Interviewer: The target is an autotransporter-associated beta strand repeat-containing protein from Enterobacterales, possibly one domain of it: QALGTSTLVTTGSVVDYAAGVDIANTIVIQSNTTQFQVLSGTATQTGQVQESGGARPLEKIGDGTLIVHQLSNSGTTTVSAGTLQ

The starting antibody Fv is: VH: QVQLVQSGAEVKKPGSSVKVSCKASGGTFSDYAYSWVRQAPGQGLEWMGGIIPIYGKANYAQKFQGRVTITADESTSTAYMELSSLRSEDTAVYYCAREGYGIFGIIIYSFNEHIIWGQGTTVTVSS VL: QSALTQPASVSASPGQSITISCTGTSSDIGNFYPVSWYQQHPGKAPKLLIFDVNRRSSGVSHRFSGSKSGNTASLTISGLQAEDEADYYCASYKGNRRYVFGTGTKVTVL

Predicted structure:
């Protein structure tokens, strides 16, 4: 089910982007085990990435590119593969 | 309420193939990740592979690469696992499981509390 | 693909606490990947106990807790009860939409 521009809350999830997608939903990170994965191509997260419950780390994985417009987590952001812009 | 209903038990000869179905009912099919997990008698759980129907690609454990084919049919809300060149050690209960959830263009998954298991399908390989 | 390593069996008396280890590598447990724990009684499908390292699934007793350090995840069962006698499996994401289970641990309540 498409949720339009509603806010998504993750609790230690892999957020797996399709190539070529543009995601306007706000994402709230509530865990220290969150990965944003783009396996190939380029995806865009235009919605804000926020955190709650403390400073949350974020890891970018997968060989593709993720373009993030507004990344607001205050924990460490690590790029393990591909590109995070 | 969403259920995963698997096809019935199968008895197969060595060298043949089996195709197990996993029909999702009571919900949206394509917005989830589907995994196949088997368990031989007295043995542990073994992840075989999975598919995300909206992305159309299957991923396999290296052990099963070349013998397993995992597919999804959105029109019937059914995932399939086909295992070829069967041997006696392939005797097991085969489970499908659904996890995660999607919105248009992303899937969020990690063995979260929303996982749903099928009832299992017993496959017996004997001569 | 290597399974995550768990002890084959653990036993203890009612009321004691046990810890089950689940050891992997830097490419699974050792990453910031989520880890899950499942309980399985004979003849039944696995039941999710713990997800995201240390979060209890709905309806799971507070006697179950999870943790992770380095390449090892741990499940602790405090106040062991007869119904805890079962097989327990860890699982971890391995990247590239792939997963791995642990070898399993049989818990016996003495």
């Amino acid at each position: 089910q498409a949720l339009g521009t509603s806010t998504l809350v993750t609790t230690g999830s892999v957020v797996d982007y399709a190539a070529g997608v543009d995601i306007a939903n706000t994402i709230v990170i509530q865990s220290n085990t969150t990965q944003f994965q783009v396996l190939s191509g380029t995806a865009t997260q235009t919605g804000q990435v926020q955190e709650s419950g403390g400073a949350r780390p974020l890891e970018k994985i997968g060989d593709g590119t993720l373009i993030v417009h507004q990344l607001s987590n205050s924990g460490t952001t690590t790029v393990s593969a591909g590109t995070l812009q | 309420q969403v259920q995963l209903v698997q096809s019935g038990a199968e008895v197969k000869k060595p060298g043949s193939s089996v195709k197990v179905s996993c029909k999702a009912s009571g919900g949206t099919f394509s917005d989830y990740a589907y995994s196949w997990v088997r368990q031989a008698p007295g043995q542990g759980l073994e992840w075989m592979g999975g598919i995300i129907p909206i992305y159309g690609k299957a991923n396999y454990a290296q052990k099963f690469q070349g013998r397993v084919t995992i597919t999804a049919d959105e029109s019937t809300s059914t995932a399939y696992m086909e295992l070829s060149s069967l041997r006696s050690e392939d005797t097991a209960v085969y489970y499908c499981a659904r996890e995660g959830y999607g919105i248009f263009g992303i899937i969020i998954y990690s063995f979260n509390e929303h996982i749903i298991w099928g009832q299992g399908t017993t496959v017996t390989v004997s001569s | 693909q290597s399974a995550l390593t768990q002890p084959a069996s653990v036993s203890a008396s009612p009321g004691q606490s046990i810890t089950i280890s689940c050891t992997g590598t830097s490419s699974d447990i050792g990453n910031f990947y989520p880890v899950s724990w499942y309980q399985q009684h004979p003849g039944k499908a696995p039941k999710l106990l713990i997800f995201d390292v240390n979060r209890r699934s709905s309806g799971v007793s507070h006697r179950f807790s999870g943790s992770k350090s380095g390449n090892t995840a741990s499940l602790t069962i405090s106040g062991l009860q007869a119904e805890d006698e079962a097989d327990y499996y860890c699982a971890s994401y391995k990247g590239n939409r792939r997963y791995v289970f642990g070898t399993g641990t049989k818990v016996t309540v003495l």

Where do they meet?

Designer: The VH CDR-H3 backbone pairs with target Val14, Asp16 and Ala18, like an added beta strand. VL covers the neighboring surface around target Thr11, Thr33 and Gln37. Antibody residues carry VH or VL, and each chain is numbered sequentially. All structures and binding effects here are predictions from computer-generated interfaces, not measurements.

Interviewer: What about VH Tyr55→Trp, Ile103→Phe and Gly105→Ser?

Designer: VH Tyr55 hydrogen-bonds to the target backbone at Asp16 and Ala18, VH Ile103 contacts Leu3, and VH Gly105 pairs with Ala18. The mutant is predicted to be harmful. No reliable pose emerges, so the cause is unclear.

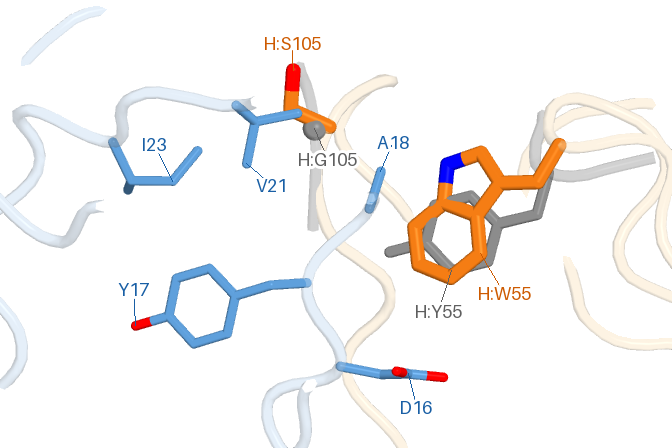
VH Tyr55→Trp and Gly105→Ser, with old side chains gray, new ones orange, and target residues including Asp16 and Ala18 blue. Here and below, any dashes link polar atoms that lie close in one sampled model; the description keeps to bonds found in a majority of the models.

Interviewer: And VH Ile52→Tyr, Tyr55→Met and Ile106→Tyr?

Designer: VH Ile52 grazes target Asp16, VH Tyr55 makes those backbone bonds, and VH Ile106 nestles against Val15, Tyr17 and Ile23. The predicted effect is negative, and the placement is uncertain. Tyrosine may fit that hydrophobic patch poorly, though no mutation is isolated.

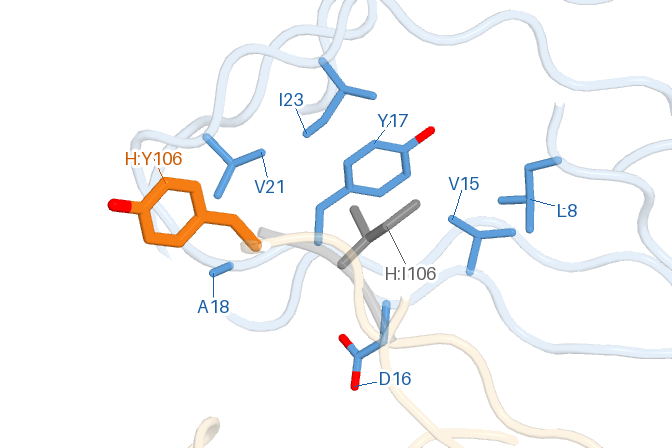
VH Ile106→Tyr beside target Val15, Tyr17 and Ile23.

Interviewer: How about VH Gly105→Phe with VL Arg55→Ser and Arg97→Ile?

Designer: VH Gly105 pairs with target Ala18, VL Arg55 contacts Thr11 and Gln30, and VL Arg97 forms a salt bridge with Asp16. This mutant is far less likely to bind, by the model. Its pose is unresolved, but isoleucine cannot keep the salt bridge, which may contribute.

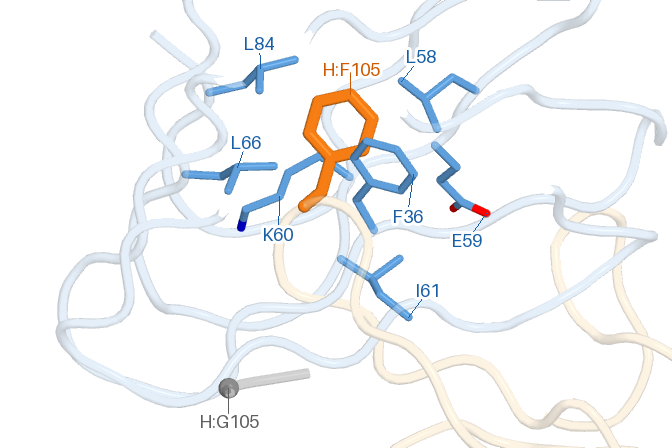
VH Gly105→Phe overlaid on the parent pose, with target Phe36, Leu58 and Ile61.

Interviewer: VH Ile103→Leu, Ile106→Arg and Ile108→Leu, with VL Asn96→Ser?

Designer: The isoleucines cover target Leu3, Ser13, Val15, Tyr17 and Ile23, while VL Asn96 brushes Gln37 and Leu39. The combination is predicted to be harmful. Without a dependable pose, I can only suspect the cost of putting a charge on a hydrophobic surface.

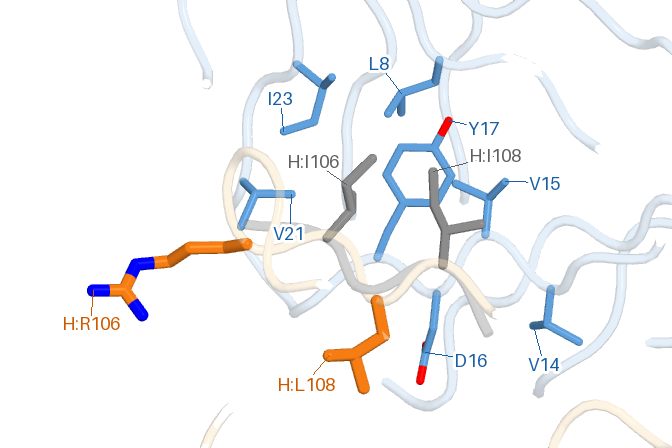
VH Ile106→Arg and Ile108→Leu near target Val15, Tyr17 and Ile23.

Interviewer: What does VL Asp52→Phe do alone?

Designer: The aspartate lies against target Thr11 and Gly12 and hydrogen-bonds to Ser31 and Thr33. The predicted effect is negative. The new contacts are uncertain, but those hydroxyls probably favor a small hydrogen-bond acceptor over a nonpolar ring.

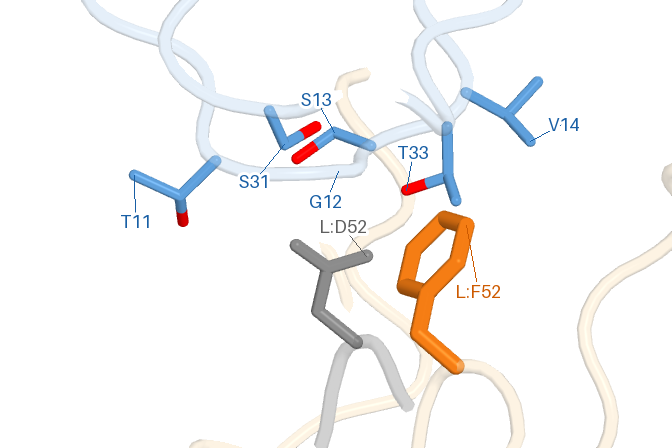
VL Asp52→Phe near target Thr11, Ser31 and Thr33.

Interviewer: And VH Tyr32→Trp and Tyr109→Glu, with VL Phe32→Val?

Designer: VH Tyr32 skims target Gln1. VH Tyr109 pairs with Val14 and hydrogen-bonds to Asp16 and Gln37, and the VL Phe32 backbone bonds to Gln35. By the model, the mutant is less likely to bind and has no settled pose. Glutamate may be repelled by target Asp16.

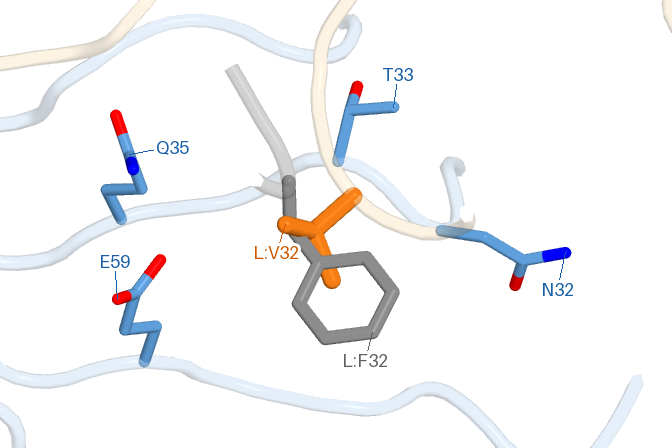
VL Phe32→Val near target Thr33, Gln35 and Glu59.

Interviewer: VH Asp31→Asn with VL Phe32→His, Asp52→Leu and Asn96→Thr?

Designer: VH Asp31 has no stable contact. The VL residues meet target Gln35, the Ser31 and Thr33 hydroxyls and, lightly, Gln37 and Leu39. The predicted effect is strongly negative, with no trustworthy pose. Losing the hydrogen bonds of VL Asp52 may again contribute.

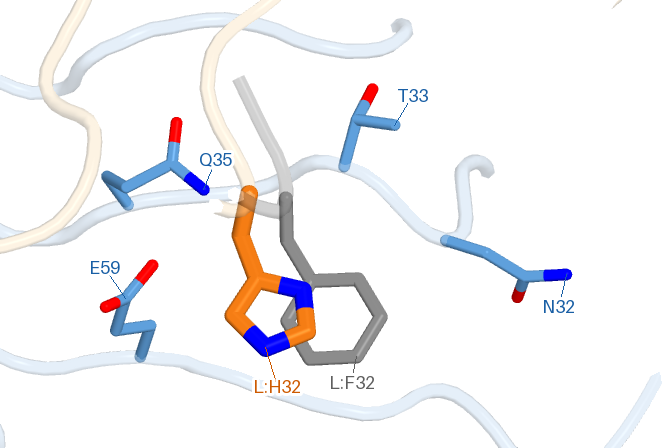
VL Phe32→His overlaid on the parent pose, near target Thr33 and Gln35.

Interviewer: What about VH Ile103→Gln, Phe104→Tyr and Gly105→Thr?

Designer: In order, these contact target Leu3, graze Ile23 and pair with Ala18. The mutant is predicted to be harmful, so the start remains the parent sequence. Its geometry is uncertain, but a side chain at VH 105 might disturb the backbone pairing.

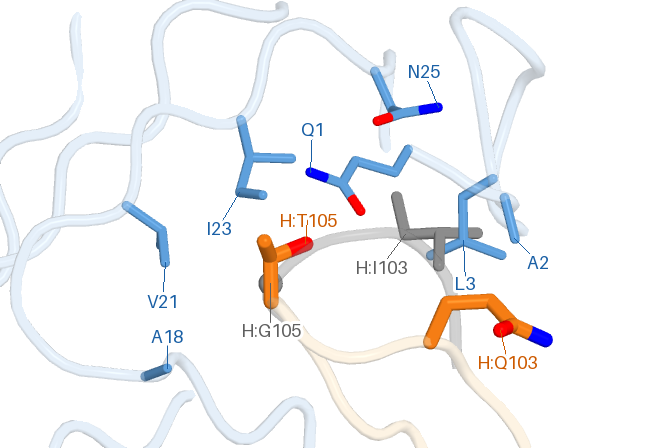
VH Gly105→Thr and Ile103→Gln with target Leu3, Ala18 and Ile23.

Interviewer: And VH Tyr55→Met, Phe104→Gly and Ile107→Val, with VL Tyr33→His?

Designer: VH Tyr55 bonds to target Asp16 and Ala18, VH Phe104 grazes Ile23, VH Ile107 pairs with Asp16, and VL Tyr33 rests on Gln35. This mutant is more likely to bind, by the model, and becomes the parent sequence.

VH Met55 gives up the hydrogen bonds but lies along target Asp16, Tyr17 and Ala18. VH Val107 keeps the backbone pairing, as suits a strand-favoring residue. VH Gly104 and VL His33 touch only lightly. VL Asn96 settles against target Leu39, while some packing at Thr11 through Ser13 disappears. The loops may seat better overall, but no single mutation earns the credit.

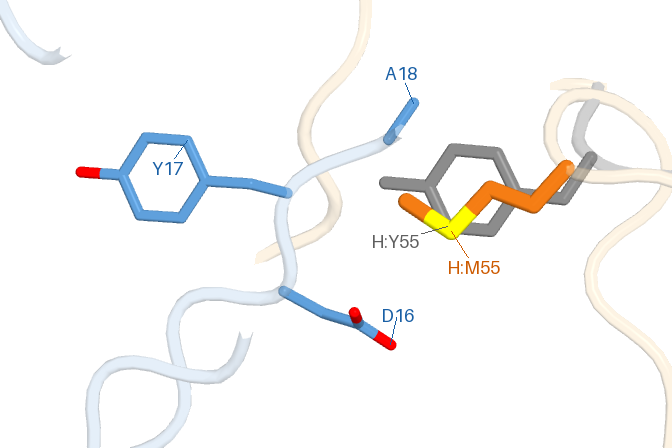
VH Tyr55→Met beside target Asp16, Tyr17 and Ala18.

Interviewer: What does VH His114→Ser do?

Designer: This CDR-H3 histidine makes no lasting target contact. The mutation is predicted to be helpful and is carried forward. Serine makes none either, so the contacts do not explain the gain.

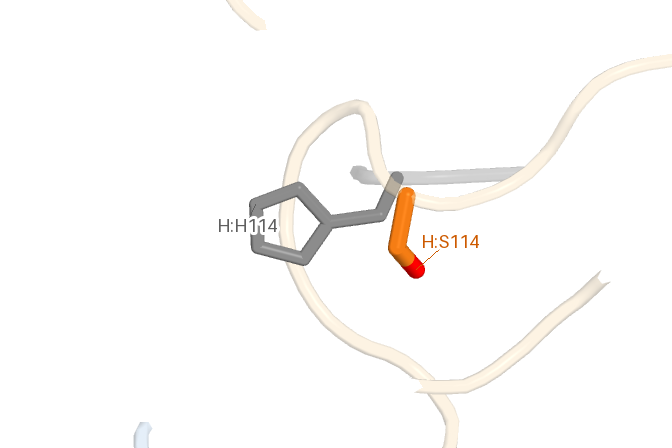
VH His114→Ser, with no target residue close enough to draw.

Interviewer: VH Ile106→Trp, Tyr109→His and Phe111→Gln?

Designer: VH Ile106 covers target Val15 through Tyr17 and Ile23, VH Tyr109 engages Val14 and Asp16, and VH Phe111 brushes Val9. The predicted effect is negative. Tryptophan trades target Asp16 and Tyr17 for Leu8 and Asn25, histidine keeps Val14 but loses Asp16, and glutamine has no stable contact. Reduced contact around Asp16 is a plausible cause.

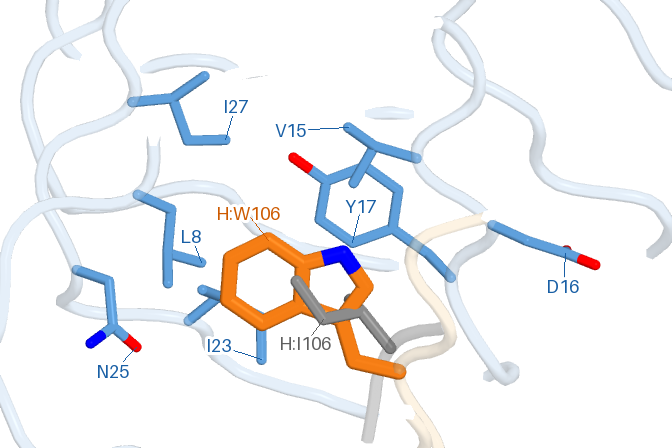
VH Ile106→Trp among target Leu8, Val15, Ile23 and Asn25.

Interviewer: How about VL Tyr93→Val?

Designer: The tyrosine leans on target Val14 and hydrogen-bonds to Gln37. Replacing it is predicted to be harmful. Valine still reaches Val14 but loses the bond. VH Tyr109 also loses its bond to Asp16, and VH Met55 its packing against Asp16 and Tyr17. The tyrosine's reach and hydroxyl probably help align the wider interface.

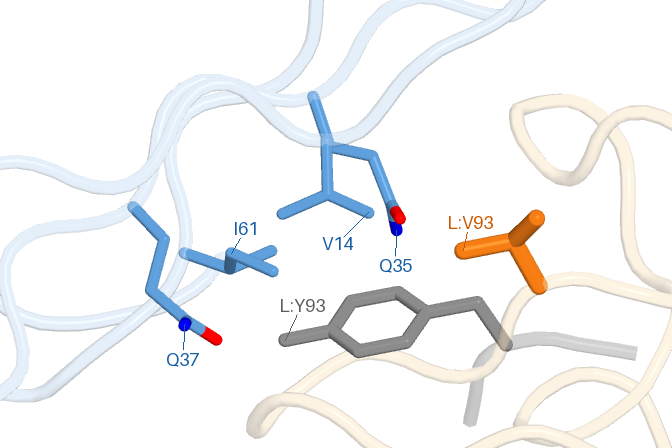
VL Tyr93→Val near target Val14 and Gln37.

Interviewer: And VH Ile52→Leu with VL Asp52→Glu and Tyr93→Leu?

Designer: VH Ile52 grazes target Asp16, VL Asp52 bonds to Gly12, Ser31 and Thr33, and VL Tyr93 bonds to Gln37. The model makes this mutant much less likely to bind. VH Leu52 still grazes Asp16, but of those hydrogen bonds only the one to Ser31 survives. Glutamate preserves charge, so side-chain length may matter there.

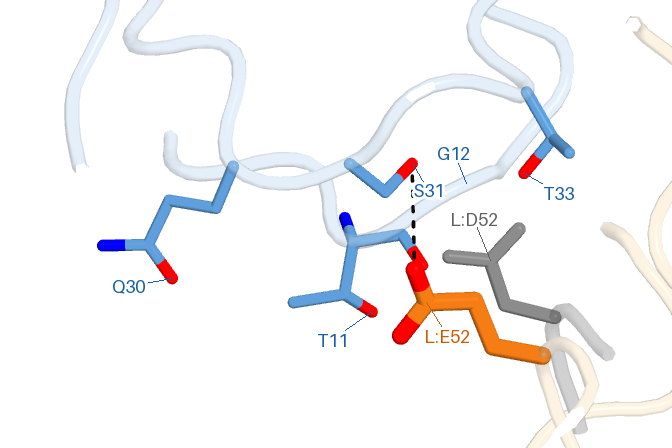
VL Asp52→Glu near target Gly12, Ser31 and Thr33.

Interviewer: VH Asn112→Asp with VL Pro34→Leu and Arg55→Gln?

Designer: VH Asn112 has no stable contact, VL Pro34 touches target Val14, and VL Arg55 meets Thr11 and Gln30. The predicted effect is strongly positive, and this becomes the parent sequence.

VL Leu34 lies against target Gly12 and Ser13, VH Ser110 gains hydrogen bonds to both, and VL Phe32 gains contact with Thr33. Neither VH Asp112 nor VL Gln55 steadily touches the target. A closer fit around Gly12 may explain the gain, though the mutations' effects cannot be separated.

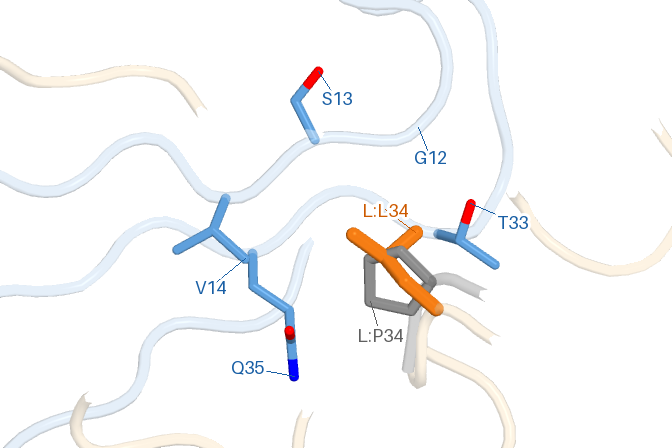
VL Pro34→Leu beside target Gly12, Ser13 and Val14.

Interviewer: What about VH Gly105→Ile with VL Phe32→Val and Asp52→Asn?

Designer: VH Gly105 pairs with target Ala18, VL Phe32 spans Thr33, Gln35 and Pro57 through Glu59, and VL Asp52 bonds to Thr33. The mutant is predicted to be very harmful. No reliable pose emerges, but crowding at the glycine and a smaller contact surface at VL 32 are possible causes.

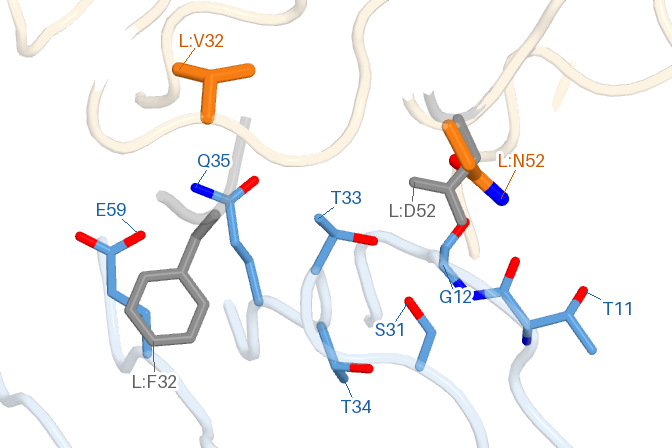
VL Phe32→Val and Asp52→Asn overlaid on the parent pose, near target Thr33, Gln35 and Glu59.

Interviewer: Which design comes out best?

Designer: The one with VH Tyr55→Met, Phe104→Gly, Ile107→Val, Asn112→Asp and His114→Ser, plus VL Tyr33→His, Pro34→Leu and Arg55→Gln. By the model, it is far more likely to bind than the start, and its interface is predicted with confidence: VH: QVQLVQSGAEVKKPGSSVKVSCKASGGTFSDYAYSWVRQAPGQGLEWMGGIIPIMGKANYAQKFQGRVTITADESTSTAYMELSSLRSEDTAVYYCAREGYGIGGIVIYSFDESIIWGQGTTVTVSS VL: QSALTQPASVSASPGQSITISCTGTSSDIGNFHLVSWYQQHPGKAPKLLIFDVNQRSSGVSHRFSGSKSGNTASLTISGLQAEDEADYYCASYKGNRRYVFGTGTKVTVL

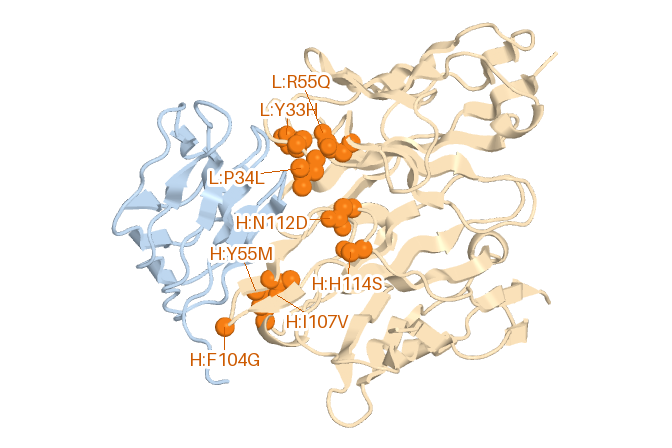
The final complex, with the target pale blue, the binder pale orange and side chains that differ from the start as orange spheres.

Interviewer: What does this target want from a binder?

Designer: The predictions favor backbone pairing of VH Gly105, Val107 and Tyr109 with target Ala18, Asp16 and Val14. Between these, aliphatic VH Ile106 and Ile108 cover the hydrophobic patch. Tyrosines at VH 109 and VL 93 combine packing with hydrogen bonds, VL Arg97 complements target Asp16, and short, polar VL Asp52 and VH Ser110 meet target hydroxyls. VH Met55, VL Phe32 and VL Leu34 add nonpolar contact.

The predictions most directly disfavor phenylalanine at VL 52 and valine at VL 93. Side chains at VH 105, charged or aromatic residues at VH 106, and replacements of VH Tyr109 or VL Phe32 also look worth avoiding, though that evidence comes only from combined mutations.